Side-chain preferences of a minibinder against nucleoside diphosphate kinase

A methionine in a loop of the target, nucleoside diphosphate kinase, stood out in the binding site: the starting 76-residue minibinder both packed around it and hydrogen-bonded to its backbone. All structures and binding effects described here were computed, and none was measured.

Target sequence: MSNQEQTFIAVKPDGVQRGLVGNIISRFENRGFKLVAMKLTQPGQAHLEKHYEDLNTKPFFAGLIKYMNSGPICAMVWEGKDAVKTGRTILGATNPLASAPGTIRGDFALDMGRNVCHGSDSVENAKKEIALWFKPEELNQWNHHSAAWIFE

Starting binder sequence: SDPEEELDAMFAVGQQATTPEEKAKVGLSMLEHFEENPNDPAIQRFLEDSRANPGEYRKEIELMQELMRALRKALQ

This is the structural model for those sequences.
């Protein structure tokens, strides 16, 4: 796995409303990941329909878009070794009650349907999601001062 | 797509549903989802945990029952 692997992480509207953005950023920084891009945005109907296009024939699709469009989303790109898989480990299980203590959902969430955050499930989907939410010039190239202490 | 993440989305939608039609649509989605994913480990874990721990999962169980009632009415 590359030390330059990137993943897409979003704080969903419920996570933003609960004031968890800073806690979530801190979890990724403390783990040693590099923040490459971040924005607080209300992306709108069309953007969310594109993000969830694989679900567009499902009866719940319209409601999902309404939920995700109910408030601002904090979209982020994190870079580091095994960023996609480790990013989801940091988030915890989709079901908050099954999430381990020390994970975001295990520490901050209780209910299915209000699980605070999203993380890409594969490197391929991470690339698609990053490209959808960020222009290439919004992705920052910078050297992590502590790289020699994080990586061998 | 991940079956557990779809189930989570259905709970998110169901919690916001206000009309009998909206509730029936989500109820149908959940029923079909369980039929389509009978052996998915995360779906099976959710069903097992909710049966074993009905107090912890009371909100999820009550919502599913409400959605199923709305679906049954819509099919009459």
């Amino acid at each position: 796995m590359s030390n330059q692997e990137q993943t897409f992480i979003a704080v969903k509207p419920d996570g933003v409303q609960r004031g968890l953005v800073g806690n979530i950023i801190s979890r990724f920084e403390n783990r040693g990941f590099k923040l490459v891009a971040m924005k607080l945005t209300q992306p709108g109907q069309a953007h969310l329909e594109k993000h969830y296009e694989d679900l567009n024939t499902k009866p719940f699709f319209a409601g999902l878009i309404k939920y995700m469009n109910s408030g601002p989303i904090c979209a982020m790109v994190w870079e580091g070794k095994d960023a996609v898989k480790t990013g989801r480990t940091i988030l915890g299980a989709t079901n908050p009650l099954a999430s381990a203590p020390g994970t975001i959902r295990g520490d901050f969430a209780l209910d299915m349907g209000r699980n605070v955050c999203h993380g890409s499930d594969s490197v391929e989907n991470a690339k698609k999601e990053i490209a959808l939410w960020f222009k290439p010039e919004e992705l920052n190239q910078w050297n992590h001062h502590s790289a020699a202490w994080i990586f061998e | 797509s991940d079956p557990e993440e779809e189930l989570d989305a259905m709970f998110a939608v169901g919690q916001q549903a206000t009309t009998p039609e909206e509730k029936a649509k989500v109820g149908l989605s959940m029923l079909e989802h369980f039929e389509e994913n009978p052996n998915d480990p995360a779906i099976q874990r959710f069903l097992e945990d909710s049966r074993a721990n009905p107090g912890e999962y009371r909100k999820e169980i009550e919502l599913m029952q409400e959605l199923m009632r709305a679906l049954r009415k819509a099919l009459q």

That methionine, Met112, lay against the binder's first helix, which also reached the target's charged Lys12 and Arg88 and its largely nonpolar Phe60, Leu64 and Tyr67. Each variant was made from, and compared with, the best design so far, termed the reference.

The first variant, Glu5Gln, altered a helix 1 glutamate that formed a salt bridge with target Arg88 while lying near the like-charged target Asp121. The predicted effect was strongly negative, and the binder could not be placed reliably. Glutamine has a similar size but no charge, which suggested that attraction to Arg88 outweighed any repulsion from Asp121.

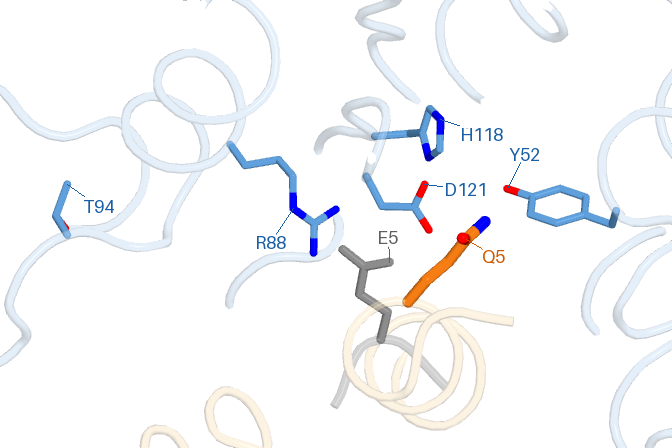
Glu5Gln near target Arg88, Thr94 and Asp121, with the old side chain gray, the new one orange and target residues blue. Only one of the repeated predictions is pictured each time, with dashes for its possible hydrogen bonds; the description keeps to bonds found in a majority of the models.

In Asp8Glu + Ser29Ala, the original aspartate paired with target Lys12, contacted Thr94 and Met112, and hydrogen-bonded to Asn115 and the Gly113 backbone. Binder Ser29, in helix 2, only grazed target Pro59 and Phe60. The variant scored below the reference. Glu8 kept the salt bridge and Ala29 met Pro59, but the Gly113 bond disappeared, as did those from binder Gln15 and Glu60 to the Met112 backbone. The longer acid may have shifted the binder against this loop.

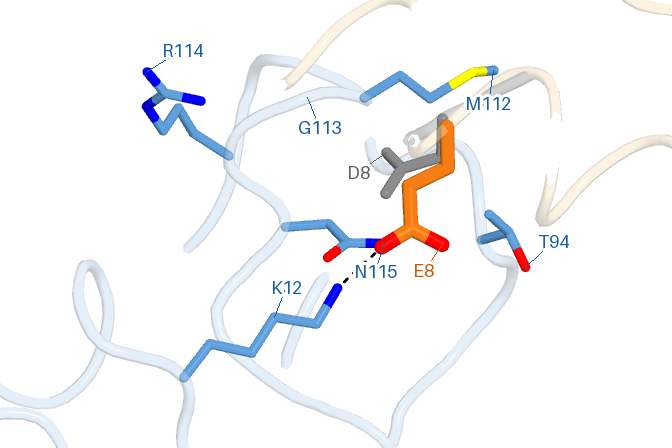
Asp8Glu beside target Lys12, Met112, Gly113 and Asn115.

Glu5Tyr + Ala12Ser replaced the partner of target Arg88 together with an alanine resting against target Tyr67 and Gly113. It was predicted to impair binding severely, and no dependable complex emerged. Losing the charge at position 5 was again a plausible cause, although a hydroxyl in the alanine's place could have contributed.

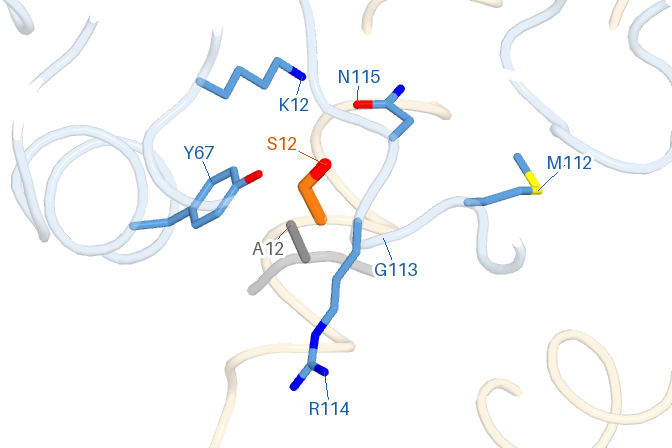
Ala12Ser among target Tyr67, Gly113 and Arg114.

Asp8Ala + Gln16Pro changed the aspartate paired with target Lys12 and a helix 1 glutamine lying on target Tyr67. The modelled interaction became much weaker, leaving the binder's position uncertain. Proline lacks the backbone amide hydrogen used in helical bonding and may have distorted the helix end, but this variant could not separate the two mutations.

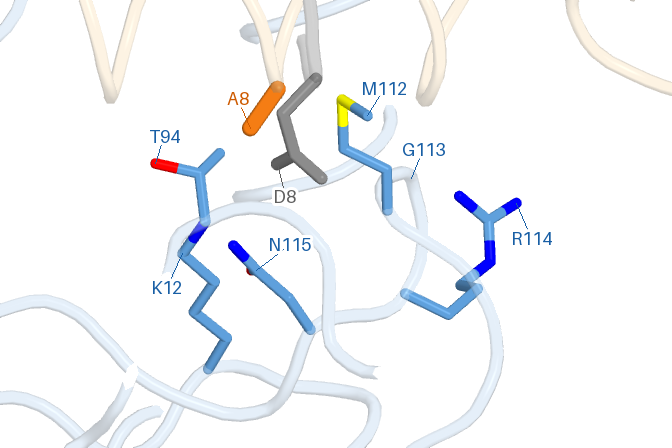
Asp8Ala with target Lys12, Thr94, Met112 and Asn115.

Asp8Ala + Gln16Phe altered the same contacts with target Lys12 and Tyr67. It scored far above the starting design and became the reference. Ala8 retained only its contact with target Met112, whereas Phe16 spread across target Lys66, Tyr67 and Ser70. The backbone of binder Ala12 gained a hydrogen bond to target Arg114, and binder Glu22 paired with Lys66. Meanwhile, binder Glu6 lost its salt bridge to target Lys58, and binder Ala9 drew back from target Phe60 and Leu64. Broader aromatic packing and a lower cost of burying position 8 were both possible explanations.

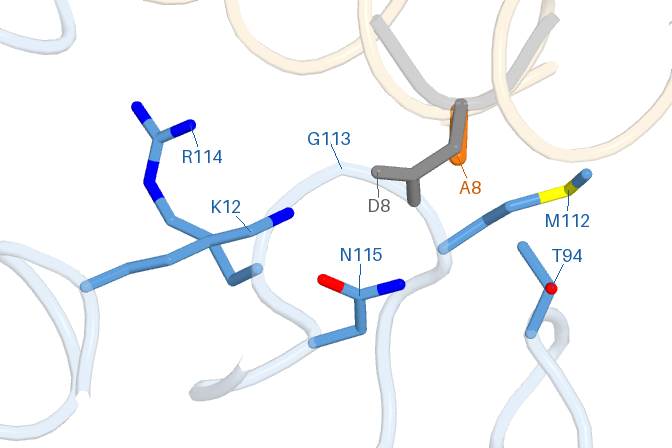
Asp8Ala facing target Lys12, Met112, Gly113 and Arg114.

Glu4Lys + Gln15Arg replaced a glutamate lying against target Thr94 and Met112 and a glutamine that now only brushed target Arg114. The pair was predicted to be very harmful, with no trustworthy binding geometry. Added positive charge may have been poorly suited to a site already bearing Lys12, Arg88 and Arg114.

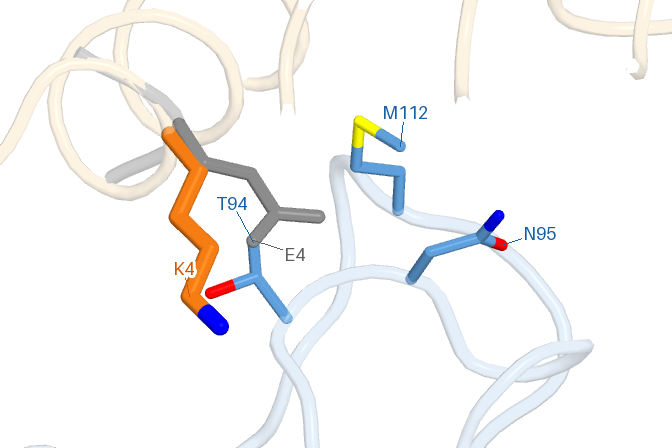
Glu4Lys near target Thr94, Asn95 and Met112.

Ala9Leu + Phe16Pro involved an alanine scarcely reaching target Phe60 and Leu64, and the ring covering target Lys66, Tyr67 and Ser70. The variant scored far below the reference. Leu9 contacted Leu64, but Pro16 held no lasting contact, and binder Leu28 and Glu36 parted from target Pro59 and Lys58, respectively. As both variants with Pro16 fared badly, the proline was the likelier cause.

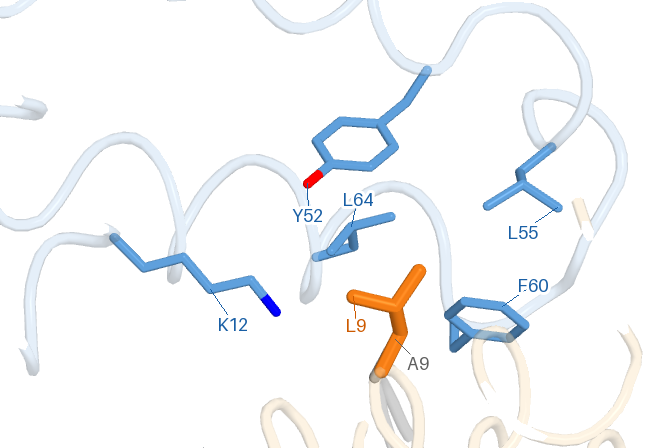
Ala9Leu with target Tyr52, Leu55, Phe60 and Leu64.

Ala8Thr + Val26Phe enlarged the alanine on target Met112 and a helix 2 valine at the edge of target Phe60. A large negative effect was predicted. Phe26 settled against target Pro59 and Phe60, but Thr8 made only marginal contacts, and binder Glu5 lost its salt bridge to target Arg88. Either added bulk could have displaced helix 1, and threonine also favors helices less than alanine does.

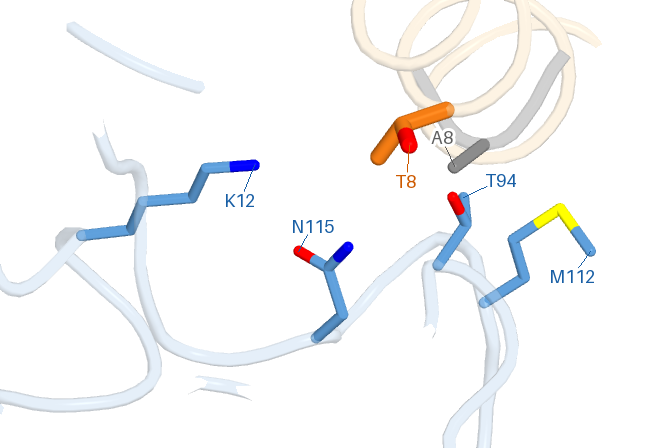
Ala8Thr among target Lys12, Thr94, Met112 and Asn115.

Phe16Gln + Leu28Glu returned the ring on target Lys66, Tyr67 and Ser70 to glutamine and put a charge where leucine met target Pro59. The modelled interaction weakened sharply. Gln16 reached only Tyr67, Glu28 found no stable partner, and binder Lys25, Ser29 and Glu36 lost contacts along target residues 58 to 60. Reduced nonpolar packing probably mattered, though each position's share was unresolved.

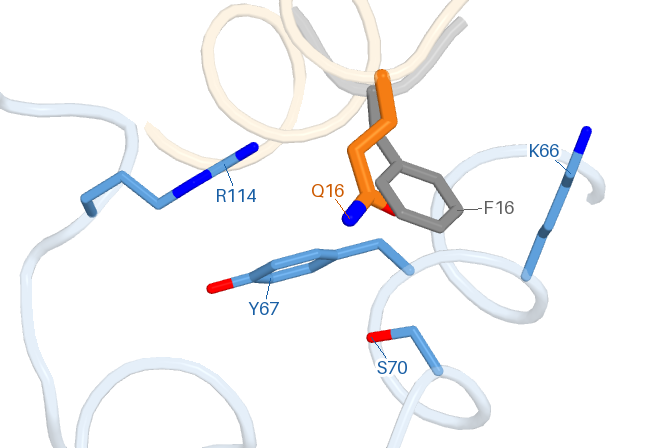
Phe16Gln beside target Lys66, Tyr67 and Ser70.

Pro41Glu + Lys59Arg changed a helix 3 proline without a persistent target contact and a helix 4 lysine paired with target Asp111. Together they were predicted to be harmless, and the reference was retained. Glu41 also lacked a partner, and Arg59 only skimmed Asp111, suggesting that this salt bridge contributed little.

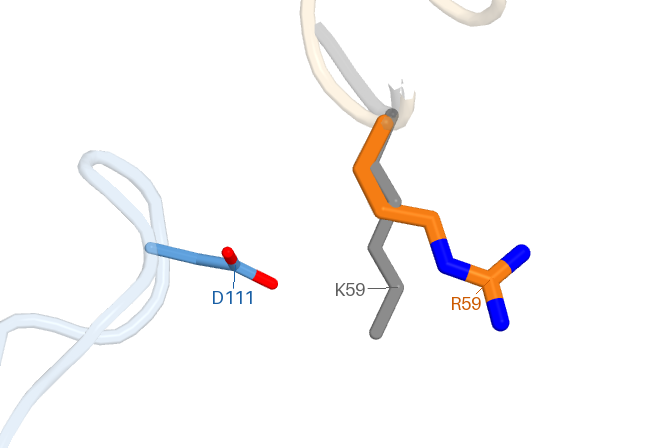
Lys59Arg opposite target Asp111.

Ala9Leu alone revisited the alanine that just reached target Phe60 and Leu64. It was predicted to improve binding and joined Ala8 and Phe16 in the new reference. Leu9 packed against target Tyr52, Phe60 and Leu64, while binder Val13 regained contact with Phe60. Leucine appeared to fill a hydrophobic recess, which further implicated proline in the earlier pairing.

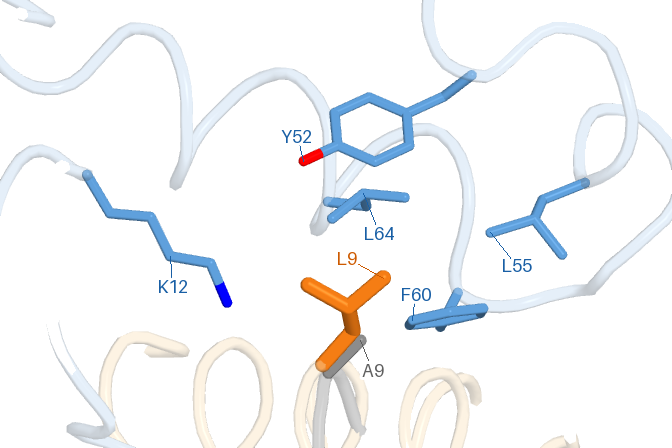
Ala9Leu facing target Tyr52, Phe60 and Leu64.

Leu9Tyr placed an aromatic ring where leucine met target Tyr52, Phe60 and Leu64. This variant scored far below the new reference. Tyr9 kept those partners and added target Leu55, yet binder Val13 lost Phe60. The recess was probably ill suited to a larger, rigid side chain bearing a hydroxyl.

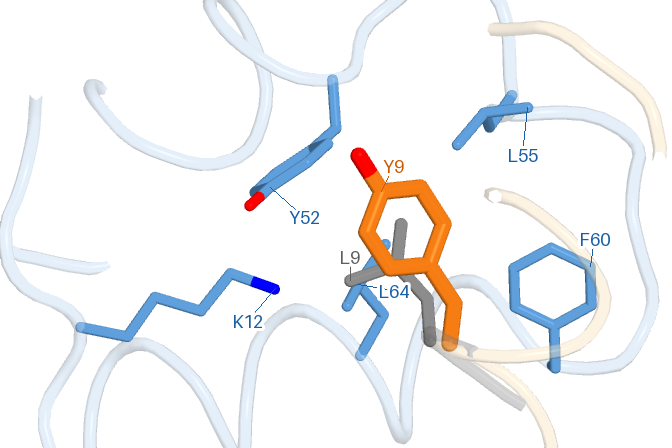
Leu9Tyr among target Tyr52, Leu55, Phe60 and Leu64.

Met10Tyr + Val13Asn altered two helix 1 residues on target Phe60, the valine also touching target Gly63 and Leu64. The predicted effect was heavily negative. Tyr10 stayed on Phe60, while Asn13 left it and hydrogen-bonded to the Leu64 backbone; binder Leu9 lost target Tyr52. The new bond may not have repaid the burial of a polar amide, or the tyrosine may have crowded the helix.

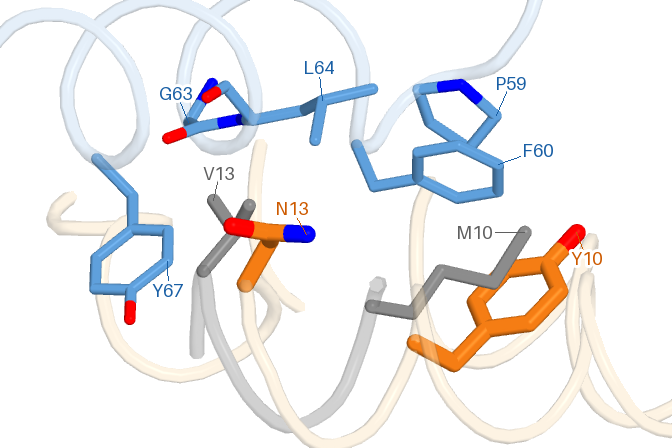
Met10Tyr + Val13Asn near target Phe60, Gly63 and Leu64.

Glu4Ile + Met10Phe replaced the glutamate on target Thr94 and Met112 and the methionine on target Phe60. The combination was predicted to impair binding greatly. Both new side chains kept the old partners, so their own contacts did not explain the result. Binder Leu9 again lost target Tyr52, and binder Ala12 lost target Tyr67, hinting that a ring at position 10 shifted the helix.

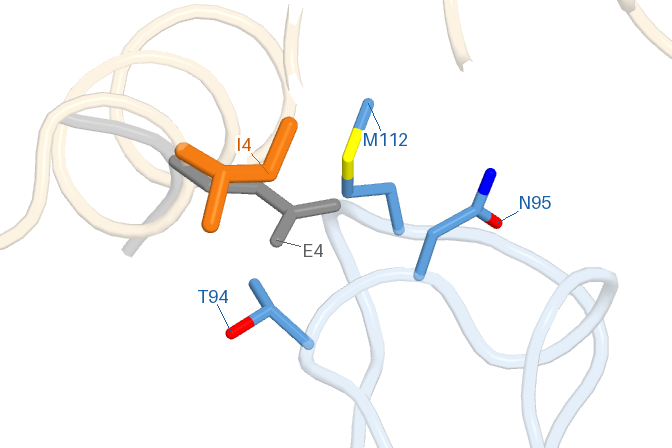
Glu4Ile beside target Thr94, Asn95 and Met112.

Lys25Glu reversed the charge of a helix 2 residue lying on target Pro59. The modelled interaction was essentially unchanged, and the mutation was not carried forward. Glu25 maintained the contact, which presumably depended on the side chain's carbon portion rather than its charge.

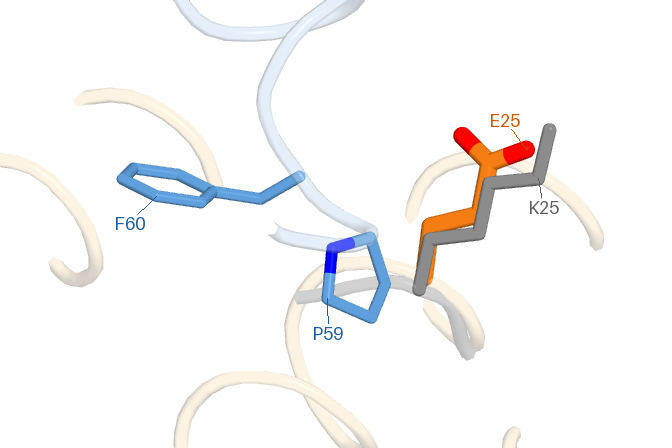
Lys25Glu next to target Pro59 and Phe60.

Glu60Gln neutralized a helix 4 acid that sat near target Asp111 and hydrogen-bonded to the target's Met112 backbone. It scored about level with the reference, which was kept. Gln60 bonded to Asp111 instead, and binder Gln15 packed against target Arg114. Relief of repulsion may have offset the lost backbone bond.

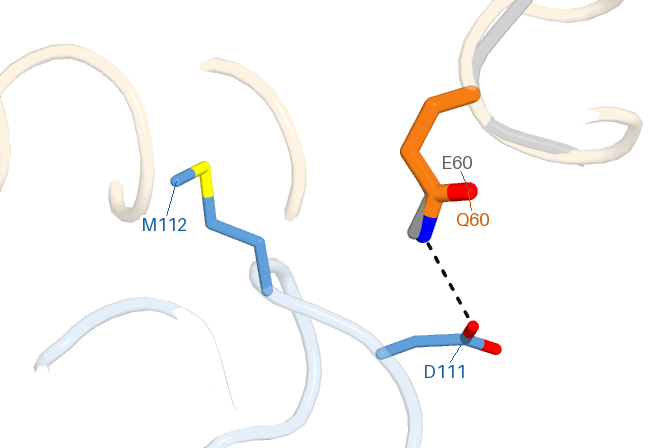
Glu60Gln with target Asp111 and Met112.

The best design overall carried Asp8Ala + Ala9Leu + Gln16Phe. It scored far above the start, and its interface was predicted with confidence.

Final binder sequence: SDPEEELALMFAVGQFATTPEEKAKVGLSMLEHFEENPNDPAIQRFLEDSRANPGEYRKEIELMQELMRALRKALQ

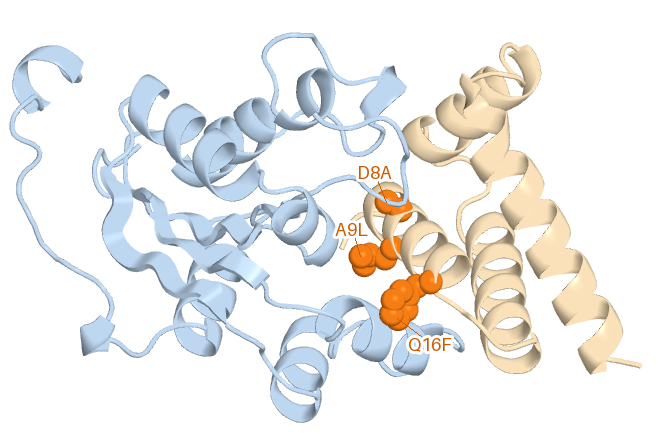
The final complex, with the target pale blue, the binder pale orange and the side chains changed by Asp8Ala + Ala9Leu + Gln16Phe as orange spheres.

The predictions favored an interface carried by binder helix 1: an acid at position 5 for target Arg88, leucine at 9 among target Tyr52, Phe60 and Leu64, and a small Ala8 on target Met112 combined with an aromatic Phe16 across target Lys66, Tyr67 and Ser70. Binder Leu7 and Phe11 also covered Met112 but were never varied. Paired mutations gave more tentative support for keeping the binder's Ala12 small, Met10 flexible, and Val13 and Leu28 nonpolar, whereas positions 25, 41, 59 and 60 tolerated the substitutions tried. The predictions disfavored a neutral residue at 5 and tyrosine at 9, along with combinations containing proline at 16, glutamate or threonine at 8, rings at 10 or 26, or positive charges at 4 and 15.